User: The target is the chemotaxis phosphatase CheX-like domain-containing protein from Sulfoacidibacillus ferrooxidans.

Target sequence: MDNQQIFHLINGAIETVNEVIPVPLTRQQARRVASPLQQHDLGVLVSFLGDIKGQLIYMFSNEYAKQFSKEMFEMELEGDMLDSFVGELGNMLSGNWATRISATVRVEIAPPVVLKGSTQLSTTASAFLVPFLGPYGEFQMYVLVDS

Starting minibinder: MRRGSPFSEEGESYRYKRAYELIKALAKAIKDPEEREKRVRRKKERWAKLYKKAGLSPEALEEFKRAIEELLEELR

Folding the sequences together gives this model.
């Protein structure tokens, strides 16, 4: 995959975050990152397969998750309900992304995996990070592309 | 064959089922029927808009909206 294709995928994902996420975020410069990836607090991983294959991973603080649930449901979600909401947020982000890129790249989206706690994610994929700054620290978007 | 949808058939059902269950929980938490209908319908429209942008099929979108209205009728 050449740099133009990567840039297309990343820009599509940036636009999706701006459209779906209900708090103001300021995009920072995208960069290539090495494995392992650092998981903190909460995240959601969505696998994709088709013309390309890999994962989208969104990582953010518990404070972001609670605020997102307040904006979208007018309720403070906790426990299993918050986890279910984070999974659904992953569906919205990844589905929008996949639809947005579909004119040139077709993919199918697998059910989301919610990530909780502090851990490291090991991958052989090419990993790109787009950080966003906002009111509750850094919101991170990873685009992982398998060869 | 599902044109334009990035989601598997199971993925579409899984997706709006989760949102339905969350909205159902909201509906049960609101005691005032007038307030319940207002807030639940606002969430229905917001989530329907998001699902449309995520490529959920028109049939699935209508099914989701219908399920929410049936929920409100059941809680009256």
């Amino acid at each position: 995959m050449d740099n133009q294709q990567i840039f297309h995928l990343i820009n599509g994902a940036i636009e999706t975050v701006n459209e779906v996420i209900p708090v103001p975020l300021t995009r920072q410069q995208a960069r290539r990152v090495a494995s392992p990836l650092q998981q903190h607090d909460l995240g959601v991983l969505v696998s994709f397969l088709g013309d390309i294959k890999g994962q989208l991973i969104y990582m953010f603080s518990n404070e972001y998750a609670k605020q997102f649930s307040k904006e979208m449901f007018e309720m403070e979600l906790e426990g299993d309900m918050l986890d279910s909401f984070v999974g659904e947020l992953g569906n919205m982000l990844s589905g929008n992304w996949a639809t947005r890129i579909s004119a040139t790249v077709r993919v199918e989206i697998a059910p989301p995996v919610v990530l909780k706690g502090s851990t490291q994610l090991s991958t052989t994929a090419s990993a790109f990070l787009v950080p966003f700054l906002g009111p509750y620290g850094e919101f991170q978007m990873y685009v992982l592309v398998d060869s | 064959m599902r044109r334009g949808s990035p989601f598997s058939e199971e993925g579409e059902s899984y997706r709006y089922k989760r949102a339905y269950e969350l909205i159902k929980a909201l509906a049960k938490a609101i005691k005032d029927p007038e307030e319940r209908e207002k807030r639940v319908r606002r969430k229905k429209e917001r989530w329907a808009k998001l699902y449309k942008k995520a490529g959920l099929s028109p049939e699935a979108l209508e099914e989701f909206k219908r399920a929410i209205e049936e929920l409100l009728e059941e809680l009256r």

Model: Every structure and change in binding discussed here is computed, not measured.

User: Does the binder swap Leu50Tyr compromise recognition of the target?

Model: No, predicted recognition improves. Leu50, in the binder's second helix, only grazes the target's Met72 and Met92, whereas tyrosine rests against both. Its larger ring probably covers these hydrophobic side chains better. This becomes the parent sequence, the base for further swaps.

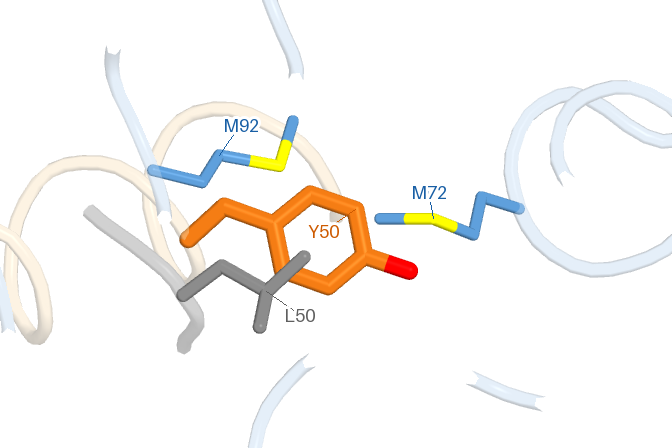
Leu50Tyr beside Met72 and Met92, with the old side chain gray, the new one orange and target residues blue. Each close-up shows one of several predicted models, with close polar atoms joined by dashes; the description keeps to bonds found in a majority of the models.

User: Would you expect Ala19Thr/Leu26Ile to help the binder engage the target?

Model: Yes, it should help. In the first helix, Thr19 keeps alanine's faint touch on target Glu88 and also brushes Phe73, while Ile26 meets Phe73 and Met75 as leucine does. Binder Trp47 gains a hydrogen bond to the target's Met72 backbone, though other contacts lapse. Neither swap can take sole credit, and both carry forward.

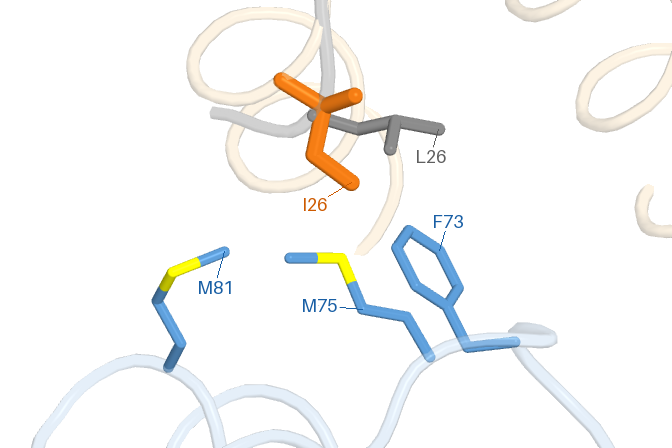
Leu26Ile with target Phe73, Met75 and Met81.

User: If the binder carried Ile26Leu/Arg42Lys, would binding get stronger?

Model: No, it is predicted to weaken. Leu26 makes only glancing contact with the target's Phe73 and Met75. In the second helix, Lys42 keeps arginine's salt bridge to target Glu74 but no longer lies against it. Either loosening could matter, and the parent sequence stays.

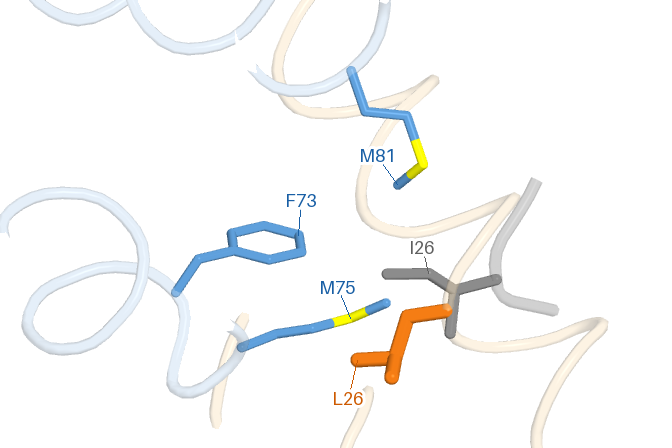
Ile26Leu with target Phe73, Met75 and Met81.

User: Hypothetically, would Tyr16Glu/Ile23Ala make binding worse or better?

Model: Far worse, by prediction, with no reliable bound structure to inspect. In the parent's first helix, Tyr16 skims target Glu88 and Ile23 leans on Phe73. Acid near acid, or lost hydrophobic bulk, might be responsible. The pair is dropped.

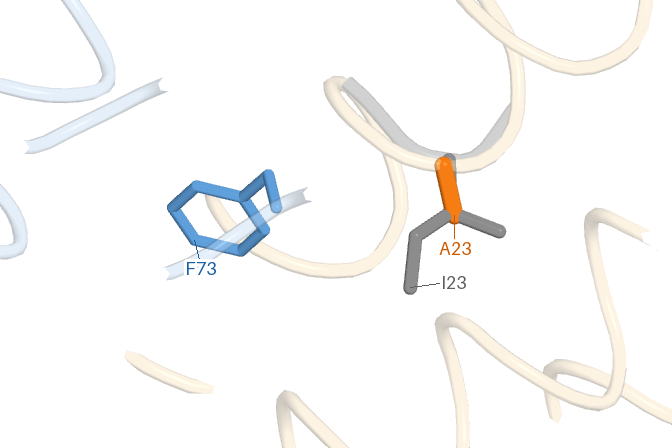
Ile23Ala with target Phe73.

User: Is Met1Gln/Leu22Ile beneficial, detrimental or neutral?

Model: Beneficial in the model, so both are kept. Gln1 gives up methionine's slight touch on target Arg106. Ile22, in the first helix, meets the same hydrophobic patch as leucine: the target's Phe73, Leu77, Met81 and Phe85. Binder Thr19 settles onto Phe73 as other residues leave it, but the contacts don't clearly explain the gain.

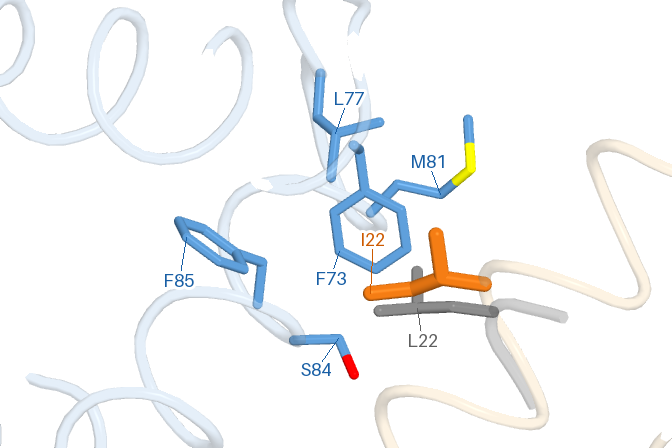
Leu22Ile with target Phe73, Leu77, Met81, Ser84 and Phe85.

User: Does Ile22Val compromise binding relative to the parent sequence?

Model: Yes, computed binding suffers. Valine still touches the target's Phe73, Leu77 and Met81 but loses Phe85. One carbon smaller, it probably underfills the patch. Ile22 stays.

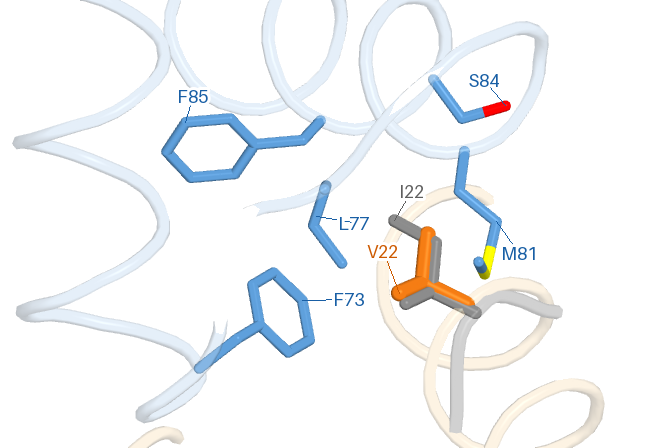
Ile22Val with target Phe73, Leu77, Met81, Ser84 and Phe85.

User: Is recognition compromised by Arg42Lys/Lys43Arg?

Model: Yes, the prediction is poorer, and neither is kept. Lys42 preserves the contact and salt bridge with target Glu74. Arg43 lies against Phe73, which lysine hardly reaches, and hydrogen-bonds to its backbone. These contacts don't account for the decline.

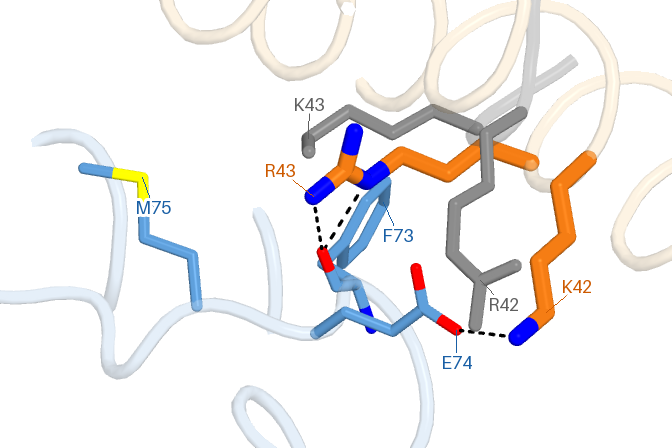
Arg42Lys/Lys43Arg with target Phe73, Glu74 and Met75.

User: Should Ile22Leu/Tyr50Leu help engagement?

Model: No, it is expected to hinder it. Leu22 keeps isoleucine's partners, but Leu50 loses tyrosine's hydrogen bond to the target's Glu71 backbone and its firm contact with Met72. That agrees with the first trial, though position 22 may contribute too. The parent sequence stands.

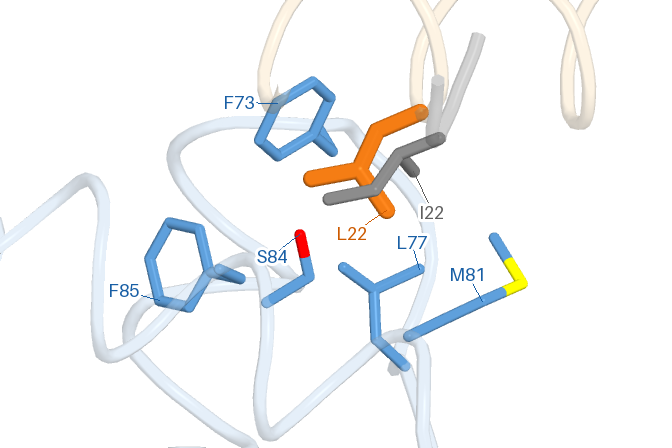
Ile22Leu with target Phe73, Leu77, Met81, Ser84 and Phe85.

User: Would binding get stronger with Ile22Tyr/Tyr50Leu?

Model: No, predicted binding weakens sharply, and no trustworthy complex emerges. The previous trial also has Leu50 and suffers less, which points to Tyr22. Its bulky ring with a polar tip probably cannot fit the target patch that isoleucine occupies. Both are discarded.

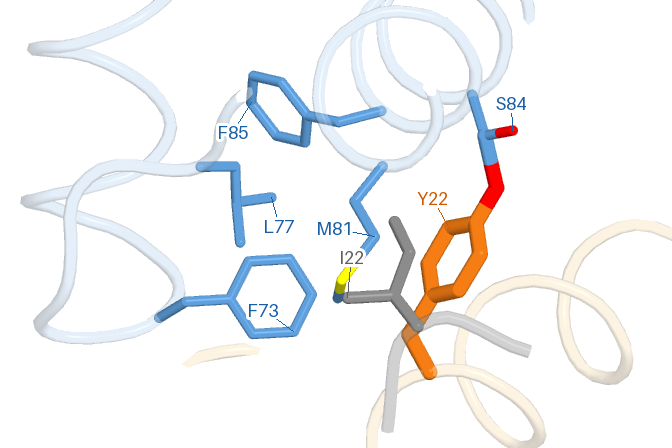
Ile22Tyr with target Phe73, Leu77, Met81, Ser84 and Phe85.

User: Would Arg18Leu/Tyr51Gln make the binder worse or better?

Model: Much worse in the model. Leu18, in the first helix, keeps the target's Gly87 and Glu88 and adds Ser84, but removes a positive charge beside that glutamate. Gln51, in the second helix, still hydrogen-bonds to Glu88 yet lacks tyrosine's snug contact with it and Met92. Either loss could be costly, and the parent sequence remains.

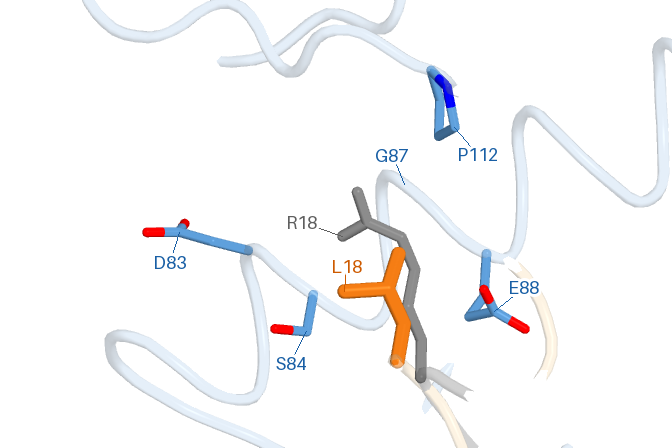
Arg18Leu with target Asp83, Ser84, Gly87, Glu88 and Pro112.

User: Which label fits Phe7Trp/Arg46Tyr: beneficial, detrimental or neutral?

Model: Strongly detrimental, as predicted, so it is set aside. In the binder's opening loop, Trp7 touches target Gly95 and Ile109 just as phenylalanine does. Tyr46, in the second helix, reaches Met72 but forfeits arginine's salt bridge to Glu74 and hydrogen bond to the Glu71 backbone. That seems the likelier cause, although it is not isolated.

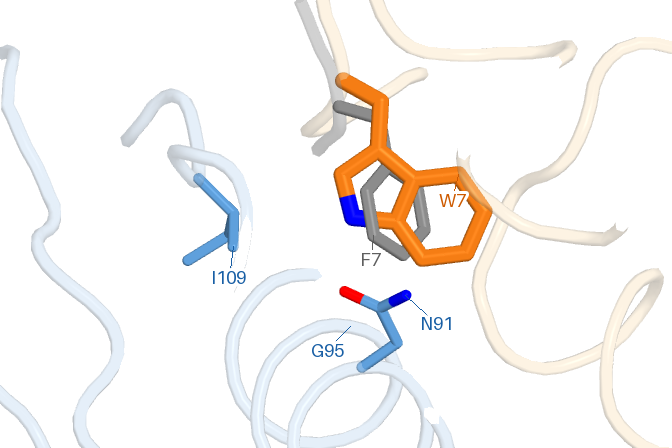
Phe7Trp with target Asn91, Gly95 and Ile109.

User: Does Lys43Leu/Lys53Val compromise binding compared with the parent sequence?

Model: No, it is a predicted improvement. Leu43 nestles against the target's Phe73 and Glu74, where lysine only brushes Phe73. Further along the second helix, Val53 retains the Glu19 contact and backbone hydrogen bond to Asn96. Binder Ile23 and Ile26 also return to Phe73, so better burial of that ring may explain the pair's gain. Both join the parent sequence.

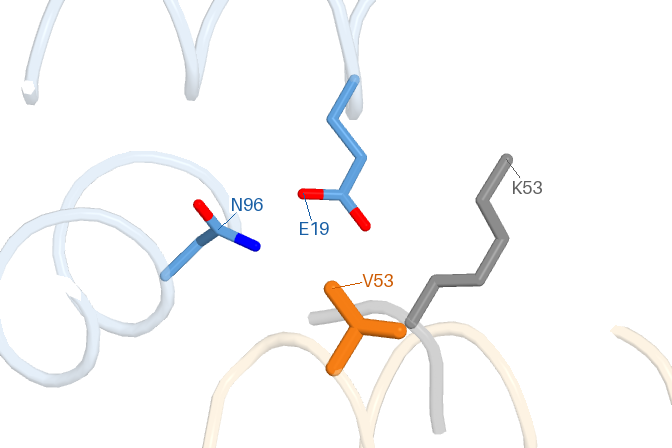
Lys53Val with target Glu19 and Asn96.

User: Does Arg42Glu/Val53Glu compromise recognition?

Model: Yes, modelled recognition declines. Glu42 replaces the salt bridge to target Glu74 with a like charge, and Glu53 sits near target Glu19, though its backbone bond to Asn96 survives. Repulsion is plausible at both sites. Neither is retained.

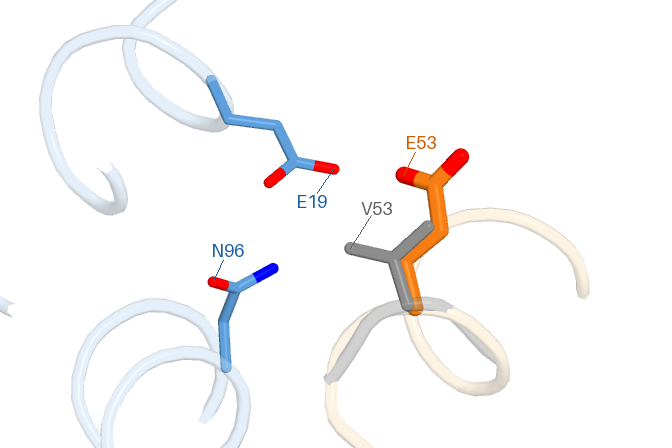
Val53Glu with target Glu19 and Asn96.

User: Would you expect Leu61Ile to help engagement?

Model: Yes, it should, and it carries forward. Neither side chain at this third-helix position makes lasting contact with the target, so contacts offer no explanation. An effect on the binder's own fold is possible.

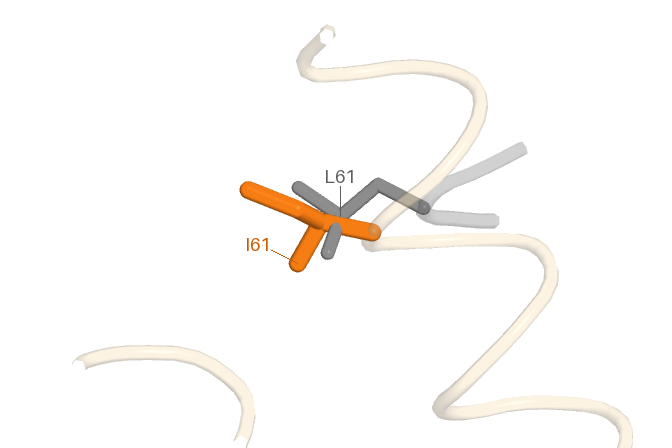
Leu61Ile, with no target residue close enough to draw.

User: With Arg3Glu/Tyr50Asp, would binding get stronger?

Model: No, it is computed to weaken. In the opening loop, Glu3 removes a like charge near target Arg106 but loses contact with it and Ser102. Asp50 keeps Met92 and loses Met72, and a small charged group probably suits methionines poorly. The parent sequence is unchanged.

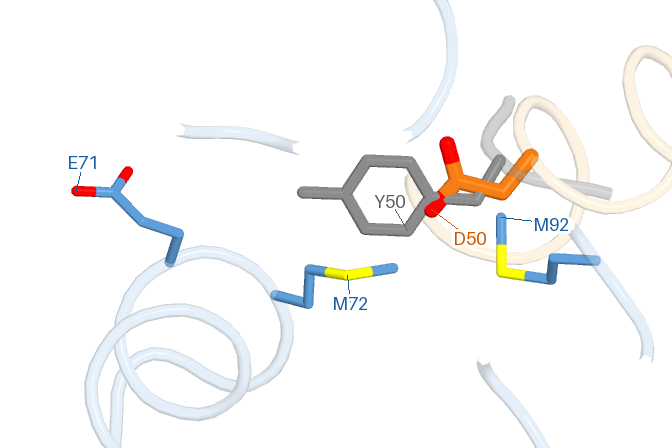
Tyr50Asp with target Glu71, Met72 and Met92.

User: Would Ile22Thr/Arg39Asn leave binding worse or better?

Model: Far worse, the prediction says. Thr22 keeps the target's Phe73 and Leu77 but loses Phe85, as valine does, and brings a hydroxyl into hydrophobic surroundings. Asn39, in the second helix, lacks arginine's hydrogen bond to the Glu74 backbone. Both may contribute, and both are dropped.

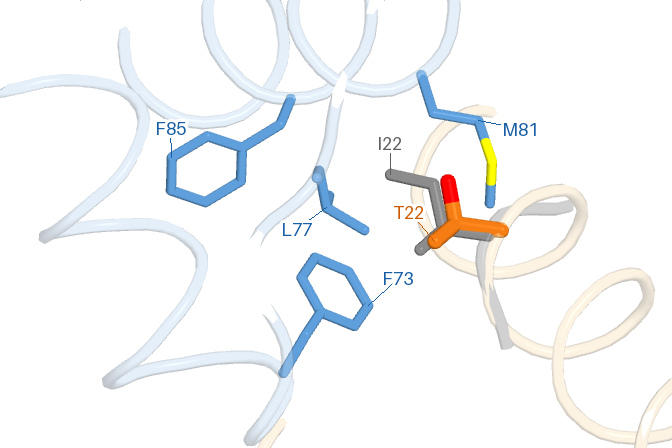
Ile22Thr with target Phe73, Leu77, Met81 and Phe85.

User: Would you label Gly4Lys/Lys31Glu beneficial, detrimental or neutral?

Model: Neutral, with predicted binding about the same. Both positions lie in binder loops and have no persistent target contact before or after. The parent sequence is kept.

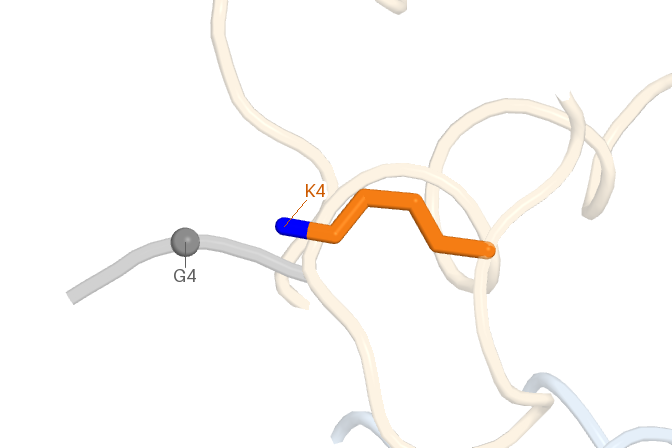
Gly4Lys, with the old binder laid onto the new pose and no target residue close enough to draw.

User: Which design is best overall?

Model: The one carrying Met1Gln/Ala19Thr/Leu22Ile/Leu26Ile/Lys43Leu/Leu50Tyr/Lys53Val/Leu61Ile. It is predicted to bind far better than the start, with a confidently modelled interface.

Its sequence is: QRRGSPFSEEGESYRYKRTYEIIKAIAKAIKDPEEREKRVRRLKERWAKYYKVAGLSPEAIEEFKRAIEELLEELR

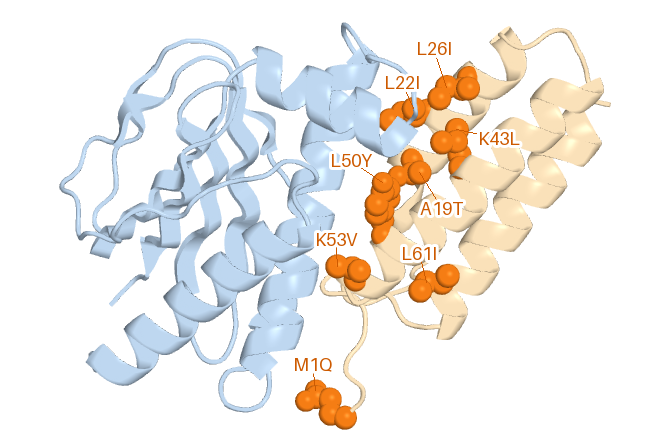
The final complex, with the target pale blue, the binder pale orange and side chains that differ from the start as orange spheres.

User: What does this target want from a binder?

Model: The predictions favor hydrophobic cover around the target's Phe73, supplied by binder Ile22, Ile23, Ile26 and Leu43, with Thr19 alongside. Position 22 does best with isoleucine, which reaches Phe85, while designs with smaller, polar or aromatic residues there fare worse. Aromatic side chains suit the target's Met72, Glu88 and Met92 region: Tyr50 has direct support, and Trp47 and Tyr51 add packing and hydrogen bonds.

Near the target's Glu71 and Glu74, the predictions favor keeping binder Arg39, Arg42 and Arg46, and near Glu88, Arg18, though each is changed only alongside another swap. They argue against acidic side chains facing the target's Glu19 or Glu74, and against shrinking the side chains that cover its hydrophobic patches.